# Designing a minibinder for a Comamonas Rap1a domain

The site on this target, a Rap1a immunity protein domain-containing protein from Comamonas, poses a problem of mixed chemistry. Its helices and loops present aliphatic, aromatic and methionine side chains among charged and amide groups. A binder has to cover the nonpolar surface while leaving polar groups with either water or a partner.

Target sequence: MKAIQGTAALLVALLCGPHLHAQQITGNELHQWLSETQKSQAGIALDHQQVSIARGYVLGVAETLVSSKAICIPDGITRDQILDIIPMMLYAKPQLRHMNANSLVSRALQDVFPCKPR

Starting design, a helical minibinder of 91 residues: MRERKRRRVRIQFEILRRALPEYEEHARRVAAERGLSLEELEELLADGRPEAFDIMEEAMEELARSQGVDPEVMKRLLRNFIAQVKKILSQ

Computed backbone of the complex, before any changes:
């Protein structure tokens, strides 16, 4: 009988892969989802589910950071202004996209909306 | 009021500069080519001057090329920012 060590290694890789996706997404997924808004400018149909998931993700991180007082958003800043930060940063810095999406979003929002301005 | 609108535009520009620190360096350089400081660029933007928008787009193109990314995509993203500025000023 042939050894199934190669099958076991594949199963371990599959388990690690799905586990990674289930716990965390990266800047690559977030970038892909937020890029759907650019397709409407080219006359291509948007995947509204992906856009809505990405927007909800960013706003969810922002609300958590506000609640914990990790960021302070000035009066008059709209949700669209908050949402515009992320695709611009992700597109301009492809070298960062492999990082966890929550870390990327949190860092960007803390840089933009510090609670103790200097 | 006009002063509140101008303040909102200045906050919008500050957000961009904090989100993309590399952009500020390019914006300062492009503005200087036209004899403007970054602060003067900010005030022109708060006045809704079209020359400010042109400087911002040129600086974004320079940033995109320096990062090896598509300048037309980056300029399109910037135009969303510019549209927000125009909306603030027209209210």
């Amino acid at each position: 009988m042939k050894a199934i060590q190669g099958t076991a290694a594949l199963l371990v890789a599959l388990l690690c892969g799905p586990h990674l996706h289930a716990q965390q997404i990266t800047g690559n997924e977030l970038h892909q989802w937020l890029s759907e808004t650019q397709k409407s400018q080219a006359g291509i149909a948007l995947d509204h589910q992906q856009v809505s998931i990405a927007r909800g993700y960013v706003l969810g991180v922002a609300e958590t950071l506000v609640s914990s007082k990790a960021i302070c958003i000035p009066d008059g800043i709209t949700r669209d202004q908050i949402l515009d930060i992320i695709p611009m940063m992700l597109y301009a810095k492809p070298q960062l996209r492999h990082m966890n999406a929550n870390s990327l979003v949190s860092r960007a929002l803390q840089d933009v909306f510090p609670c103790k301005p200097r | 009021m006009r002063e509140r609108k101008r303040r909102r535009v200045r906050i919008q520009f500050e957000i961009l500069r904090r989100a993309l620190p590399e952009y500020e360096e390019h914006a300062r350089r492009v503005a200087a080519e036209r004899g403007l400081s970054l602060e003067e660029l900010e005030e022109l933007l708060a006045d809704g001057r079209p020359e400010a928008f042109d400087i911002m787009e040129e600086a974004m193109e320079e940033l995109a090329r320096s990062q090896g990314v598509d300048p037309e995509v980056m300029k399109r993203l910037l135009r969303n920012f510019i549209a927000q500025v125009k909306k603030i000023l027209s209210q």

Every structure, gain, loss and tie described here is computed, not measured. Each variant is built on the working design, the best one so far, and all replacements are in the binder.

## 1. P21→D + V73→M + M74→W

Introducing P21→D + V73→M + M74→W lowers the binder's predicted affinity. In helix 2, D21 forms a salt bridge with target K93, but binder E22 loses its own, so one ion pair merely replaces another. In helix 5, M73 still rests against target Y91, while W74 keeps target A92 and gives up Y91. Binder V69 also leaves that ring. Poorer coverage of the tyrosine may outweigh the new packing of helix 1 against target P74 and I77. The starting design stays.

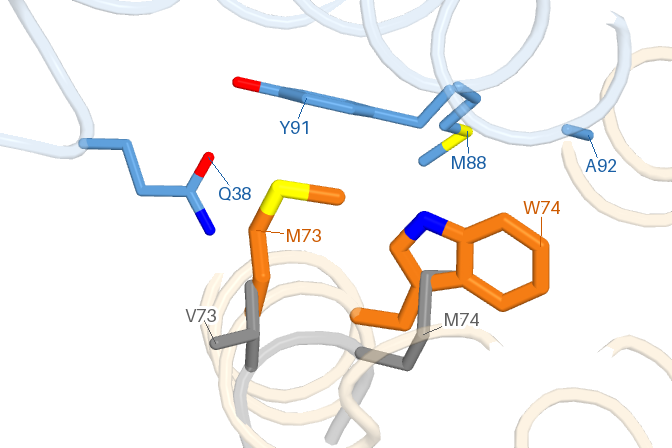
M74→W and V73→M near target M88, Y91 and A92, with the old binder laid onto the new pose, old side chains in gray, new ones in orange and target residues in blue. Dashes in these pictures mark polar contacts in a single prediction; some don't hold up in repeat predictions, and the text doesn't count them.

## 2. L77→H

Predicted binding by the L77→H variant surpasses that of the working design. This helix 5 leucine lies against target P87, M88 and Y91, and histidine retains P87 and M88. Elsewhere, binder I15 reaches target I77 and the backbone of binder D70 hydrogen-bonds to target Y91, although binder Q12 loses its packing against target Q81. The flat, partly polar ring may let the surrounding interface settle more favorably. H77 is carried forward.

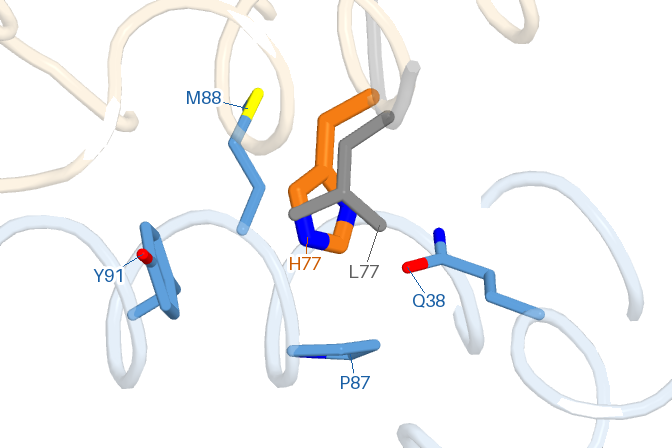
L77→H beside target P87, M88 and Y91.

## 3. E42→S + Q67→E + H77→Q

The computed verdict on E42→S + Q67→E + H77→Q is a greatly impaired binder. Position 42, in helix 3, has no lasting target contact with either side chain, and position 67, in helix 4, only grazes target A92. Q77 holds target M88 but loses P87, and binder Q84 comes away from target Q81. The contacts point toward position 77, though this variant cannot separate the replacements. None is kept.

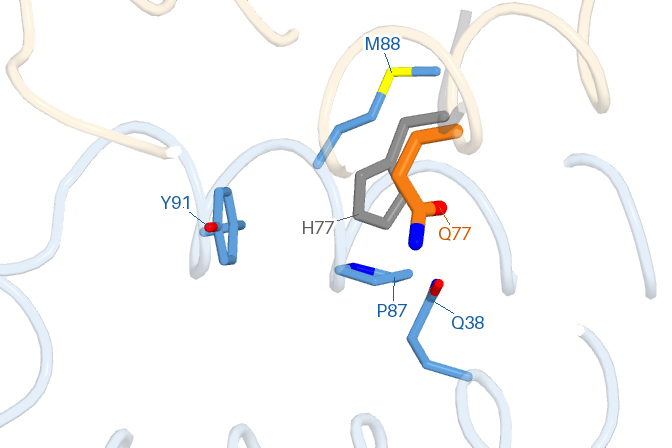
H77→Q with target Q38, P87, M88 and Y91.

## 4. L20→A + V69→G + Q84→L

The prediction classes L20→A + V69→G + Q84→L as strongly affinity-reducing. Both loop replacements remove nonpolar bulk: A20 still meets target M88, but G69 only brushes target Y91, where valine covers Y91 and P94. In helix 5, L84 hardly reaches target Q81. The binder also loses the contacts of V73 and M74 with target Y91 and A92, respectively, and the salt bridge from E22 to target K93. Thinner packing across the site is a plausible cause, and the variant is dropped.

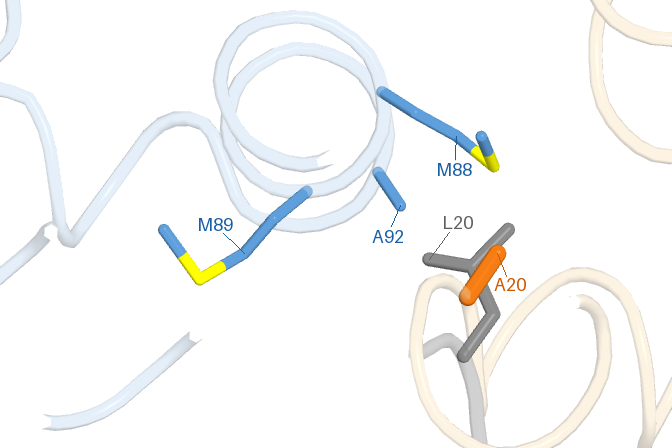
L20→A near target M88, M89 and A92.

## 5. L20→F

Given L20→F, the variant is expected to fall far short of the working design in binding the target. Leucine in this loop sits against target M88, whereas the phenylalanine variant has no reliable modelled placement from which to read contacts. Both side chains are hydrophobic, so the position seems to need a particular size or shape as well. L20 stays.

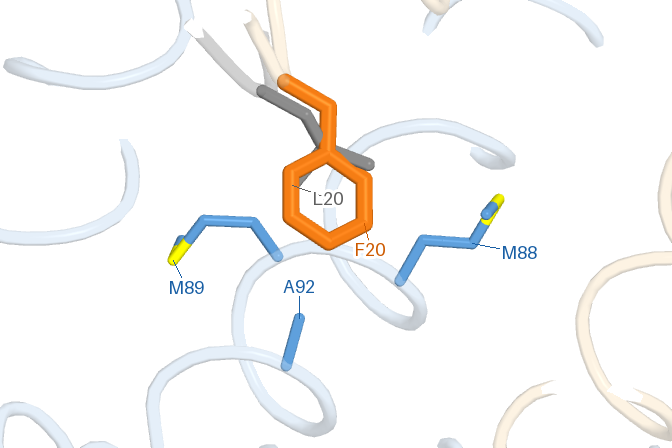
L20→F alongside target M88, M89 and A92.

## 6. R4→E

The R4→E variant's modelled grip on the target is about as tight as before. Neither side chain makes a persistent target contact from this early position in helix 1, which probably explains why reversing the charge matters so little. The working design retains R4.

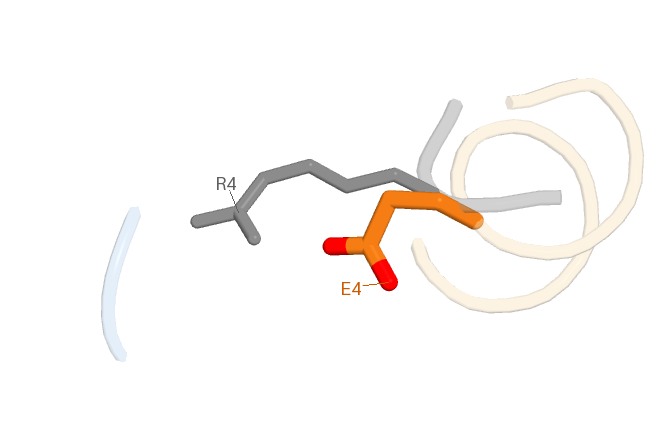
R4→E, with no target residue near enough to be drawn.

## 7. L20→E + D70→E + R76→H

Introducing L20→E + D70→E + R76→H sharply lowers predicted affinity. In the working design, L20 contacts target M88, the loop backbone at D70 bonds to target Y91, and R76 in helix 5 skims target Q38. The variant cannot be placed on the target with confidence. A carboxylate at position 20 would be costly to bury against methionine, but the other replacements may contribute. All are discarded.

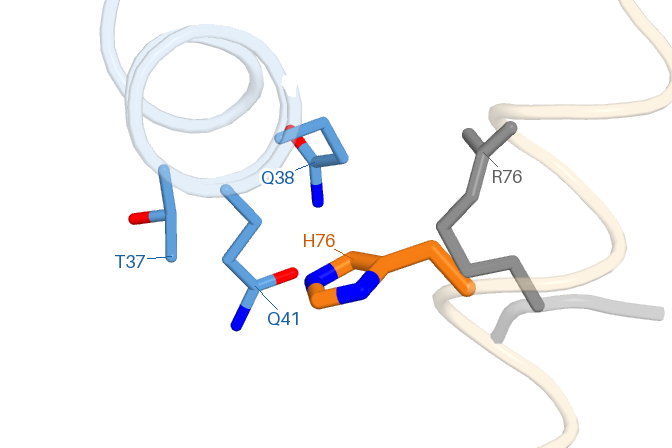
R76→H near target T37, Q38 and Q41.

## 8. V69→I

Computed binding by the V69→I variant trails that of the working design. The larger loop residue keeps target Y91 but trades P94 for A92, and binder H77 gains a hydrogen bond to target D84. Together with the glycine in variant 4, this suggests that valine's size suits the space by target Y91 and P94, though only isoleucine is tested alone. V69 stays.

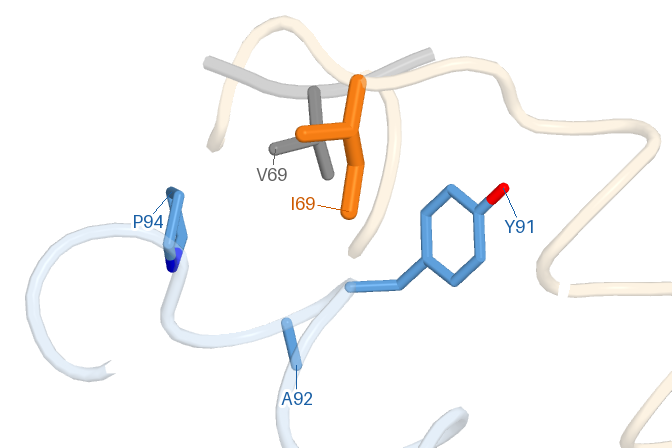
V69→I beside target Y91, A92 and P94.

## 9. H77→Q

For H77→Q alone, the predicted verdict is an impaired binder. Histidine lies against target P87 and M88, while glutamine only grazes these and Q38. The contacts that binder I15 and D70 gain in variant 2 disappear, and packing against target Q81 passes from binder Q84 to Q12. Polarity alone therefore seems insufficient, and the ring's shape may matter. The loss is smaller than in variant 3, implying that the other replacements add to it there. H77 stays.

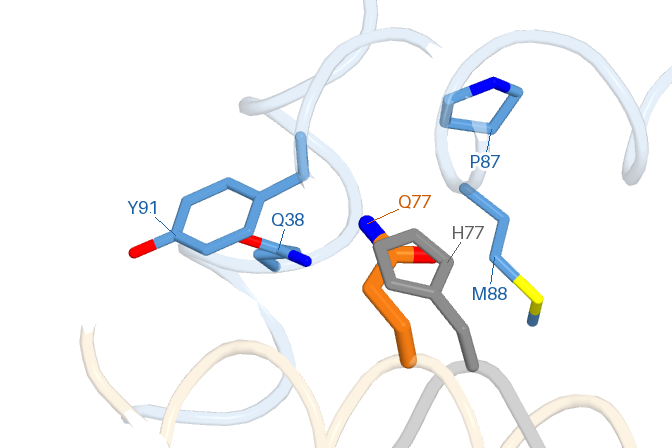
H77→Q among target Q38, P87, M88 and Y91.

## 10. R18→G

The R18→G variant is computed to be strongly affinity-reducing. From helix 1, arginine lies along target D111, V112 and P114 and hydrogen-bonds to the V112 backbone. Glycine leaves only faint contact with D111 and V112, and binder I15 loses target I77. The missing packing and hydrogen bond probably explain the drop, perhaps compounded by glycine's tendency to destabilize helices. R18 is retained.

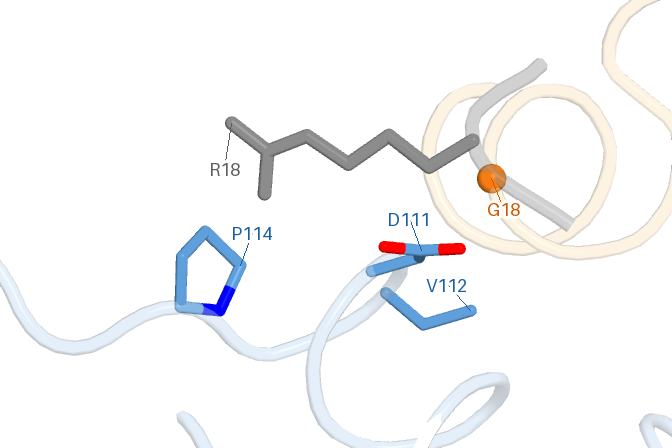
R18→G facing target D111, V112 and P114.

## 11. A19→M + D70→Y + V73→M

Given A19→M + D70→Y + V73→M, the variant is expected to bind about as well as the working design, although it sits differently on the target. In helix 1, M19 packs against target D84, I85 and V112, where alanine makes only glancing contacts. Y70 loses the backbone bond to target Y91, and M73 moves from that ring to target Q38, P87 and M88.

Other gains include a salt bridge from binder R76 to target D84 and a hydrogen bond from binder Q12 to the backbone of target G76. Binder L16, E22 and M74 lose target M88, K93 and A92, respectively. The changes appear to cancel, and the variant is not adopted.

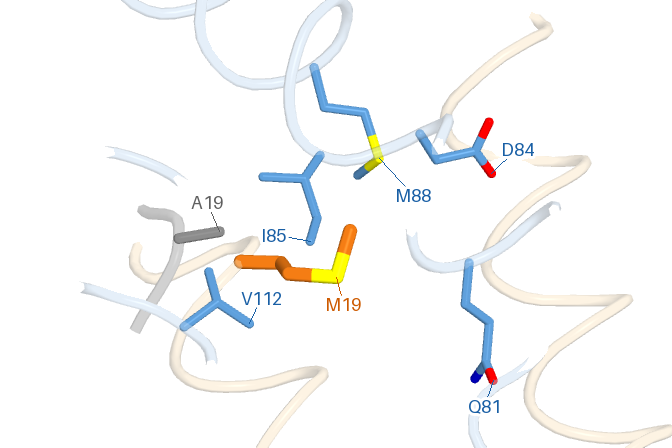
A19→M near target D84, I85, M88 and V112.

## 12. I11→L + A19→L + N80→K

With I11→L + A19→L + N80→K, the binder's predicted grip is tighter than before. L19 fits against target I85, M88, M89 and V112, which alanine scarcely reaches, and its backbone hydrogen-bonds to target K93. Also in helix 1, L11 keeps target P74 and adds I77. In helix 5, K80 turns a marginal contact with target D84 into packing, though no salt bridge is seen.

Binder I15 loses target I77, and binder E22 loses its ion pair with target K93. Filling the hydrophobic patch around position 19 is an attractive explanation for the gain, but no variant isolates it. All three replacements enter the working design.

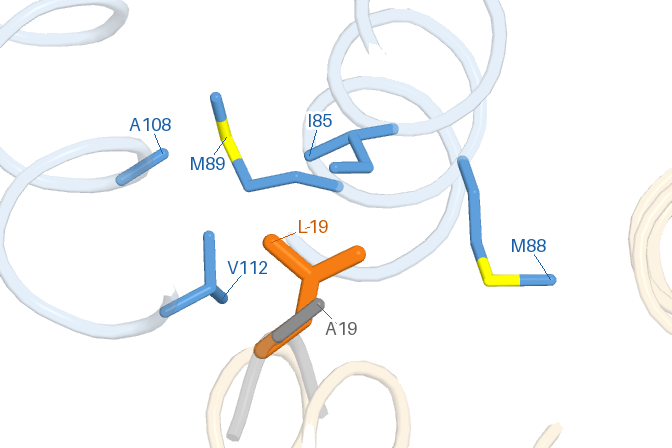
A19→L among target I85, M88, M89, A108 and V112.

## 13. Q67→E

Introducing Q67→E leaves predicted affinity about the same. Amide and carboxylate alike only brush target A92 from helix 4. The backbone bond from binder L19 to target K93 disappears without evident cost, so it may contribute little. This tolerance, seen on a different background, leaves the extra loss in variant 3 unexplained. Q67 stays.

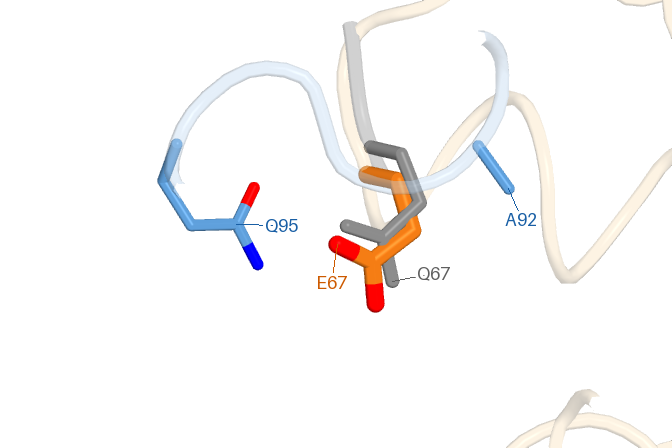
Q67→E near target A92 and Q95.

## 14. L20→V + L78→M + Q84→K

Modelled binding by the L20→V + L78→M + Q84→K variant lags far behind that of the working design. The shorter V20 contacts target M89 instead of M88. In helix 5, M78 closes in on target M88, and K84 exchanges packing and a hydrogen bond with target Q81 for packing and a salt bridge with target D84.

Helix 1 gains some contacts, but its R18 loses target D111 and P114, and its L19 loses target M88. The new ion pair apparently cannot offset the disturbed packing. The variant is set aside.

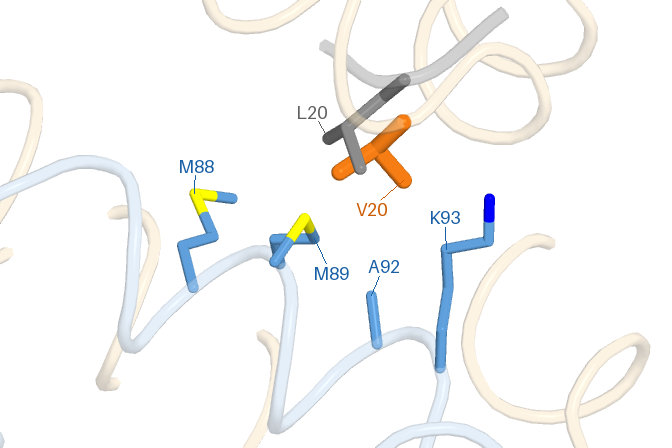
L20→V with target M88, M89, A92 and K93.

## 15. L19→V + V73→E + H77→M

The computed verdict on L19→V + V73→E + H77→M is a weaker binder. V19 keeps target I85, M89 and V112 but no longer reaches M88. E73 brings a charge against target Y91, and M77 keeps target M88 while trading P87 for Y91, a residue the original leucine also touches.

Binder E22 regains its salt bridge, but R18, D70 and K80 lose their contacts with target D111, Y91 and D84, respectively. Any of the replacements could contribute, and none is carried forward.

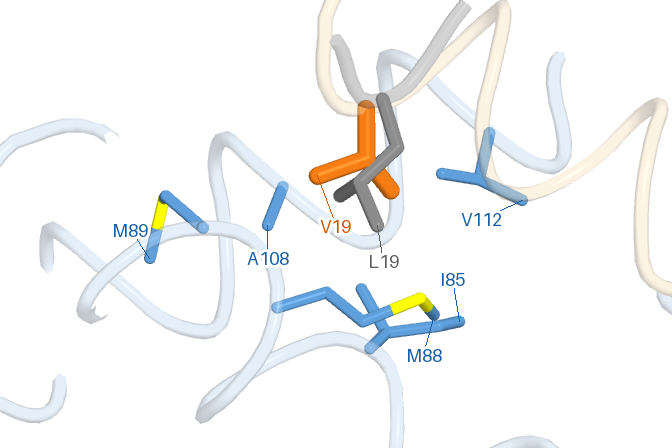
L19→V beside target I85, M88, M89 and V112.

## 16. Q12→K + L20→R + E22→H

The prediction classes Q12→K + L20→R + E22→H as strongly affinity-reducing. Beforehand, Q12 in helix 1 hydrogen-bonds to target Q81, L20 rests on target M88, and E22 lightly touches target K93. No dependable bound arrangement emerges for the variant. A long, charged arginine may fit poorly in leucine's place, consistent with the other variants at position 20, but its share cannot be separated. The working design is unchanged.

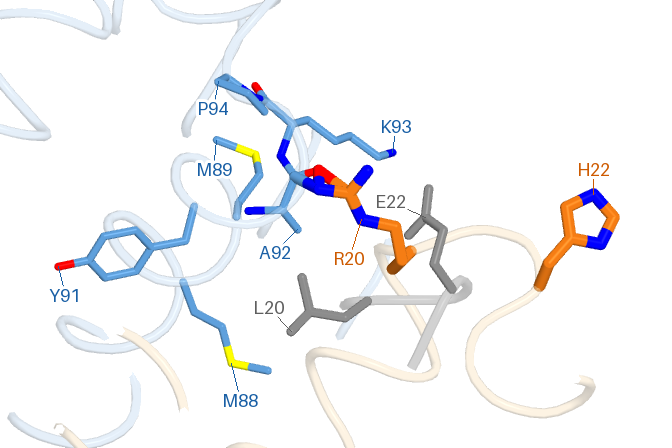
L20→R and E22→H near target M88, M89, A92 and K93.

## The final design

The best design overall is variant 12, which carries I11→L + A19→L + L77→H + N80→K relative to the start. It is predicted to bind far better than the starting design, and its interface is modelled with confidence.

Final sequence: MRERKRRRVRLQFEILRRLLPEYEEHARRVAAERGLSLEELEELLADGRPEAFDIMEEAMEELARSQGVDPEVMKRHLRKFIAQVKKILSQ

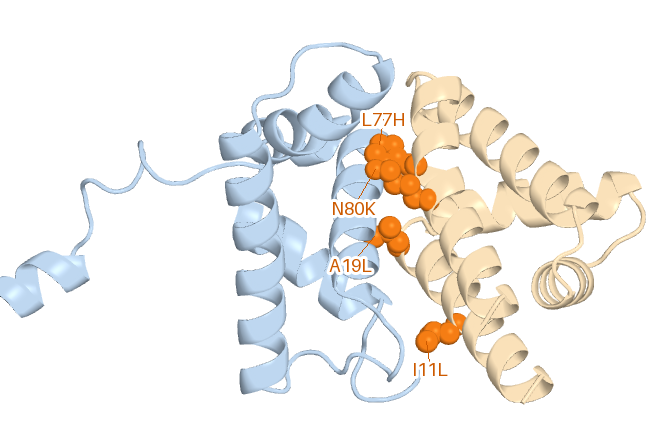
The whole final complex, with the target in pale blue, the binder in pale orange and side chains that differ from the start as orange spheres.

## What this target wants from a binder

The predictions favor a closely fitted hydrophobic center. Binder I15, L16, L19, L20 and F81 together cover target I85, M88, M89, V112 and F113, and binder L11 extends the contact to target P74 and I77. Leucine is favored at position 19, on evidence from combined replacements. Every variant that replaces L20 fares far worse, although only phenylalanine is tested alone.

Around that center, single replacements support arginine at binder position 18 for target V112 and its neighbors, histidine at 77 for target P87 and M88, and valine at 69 for target Y91 and P94. With less direct support, the models also favor nonpolar V73 and M74 against target Y91, the amides of Q12 and Q84 bonding to target Q81, and K80 beside target D84.

Charge changes appear tolerable at binder positions 4 and 67, which make little or no contact. The predictions argue against removing the R18 side chain, altering the size or charge of L20, resizing V69, or exchanging the H77 ring for a flexible chain. They also give no support to gaining a salt bridge at the expense of existing packing.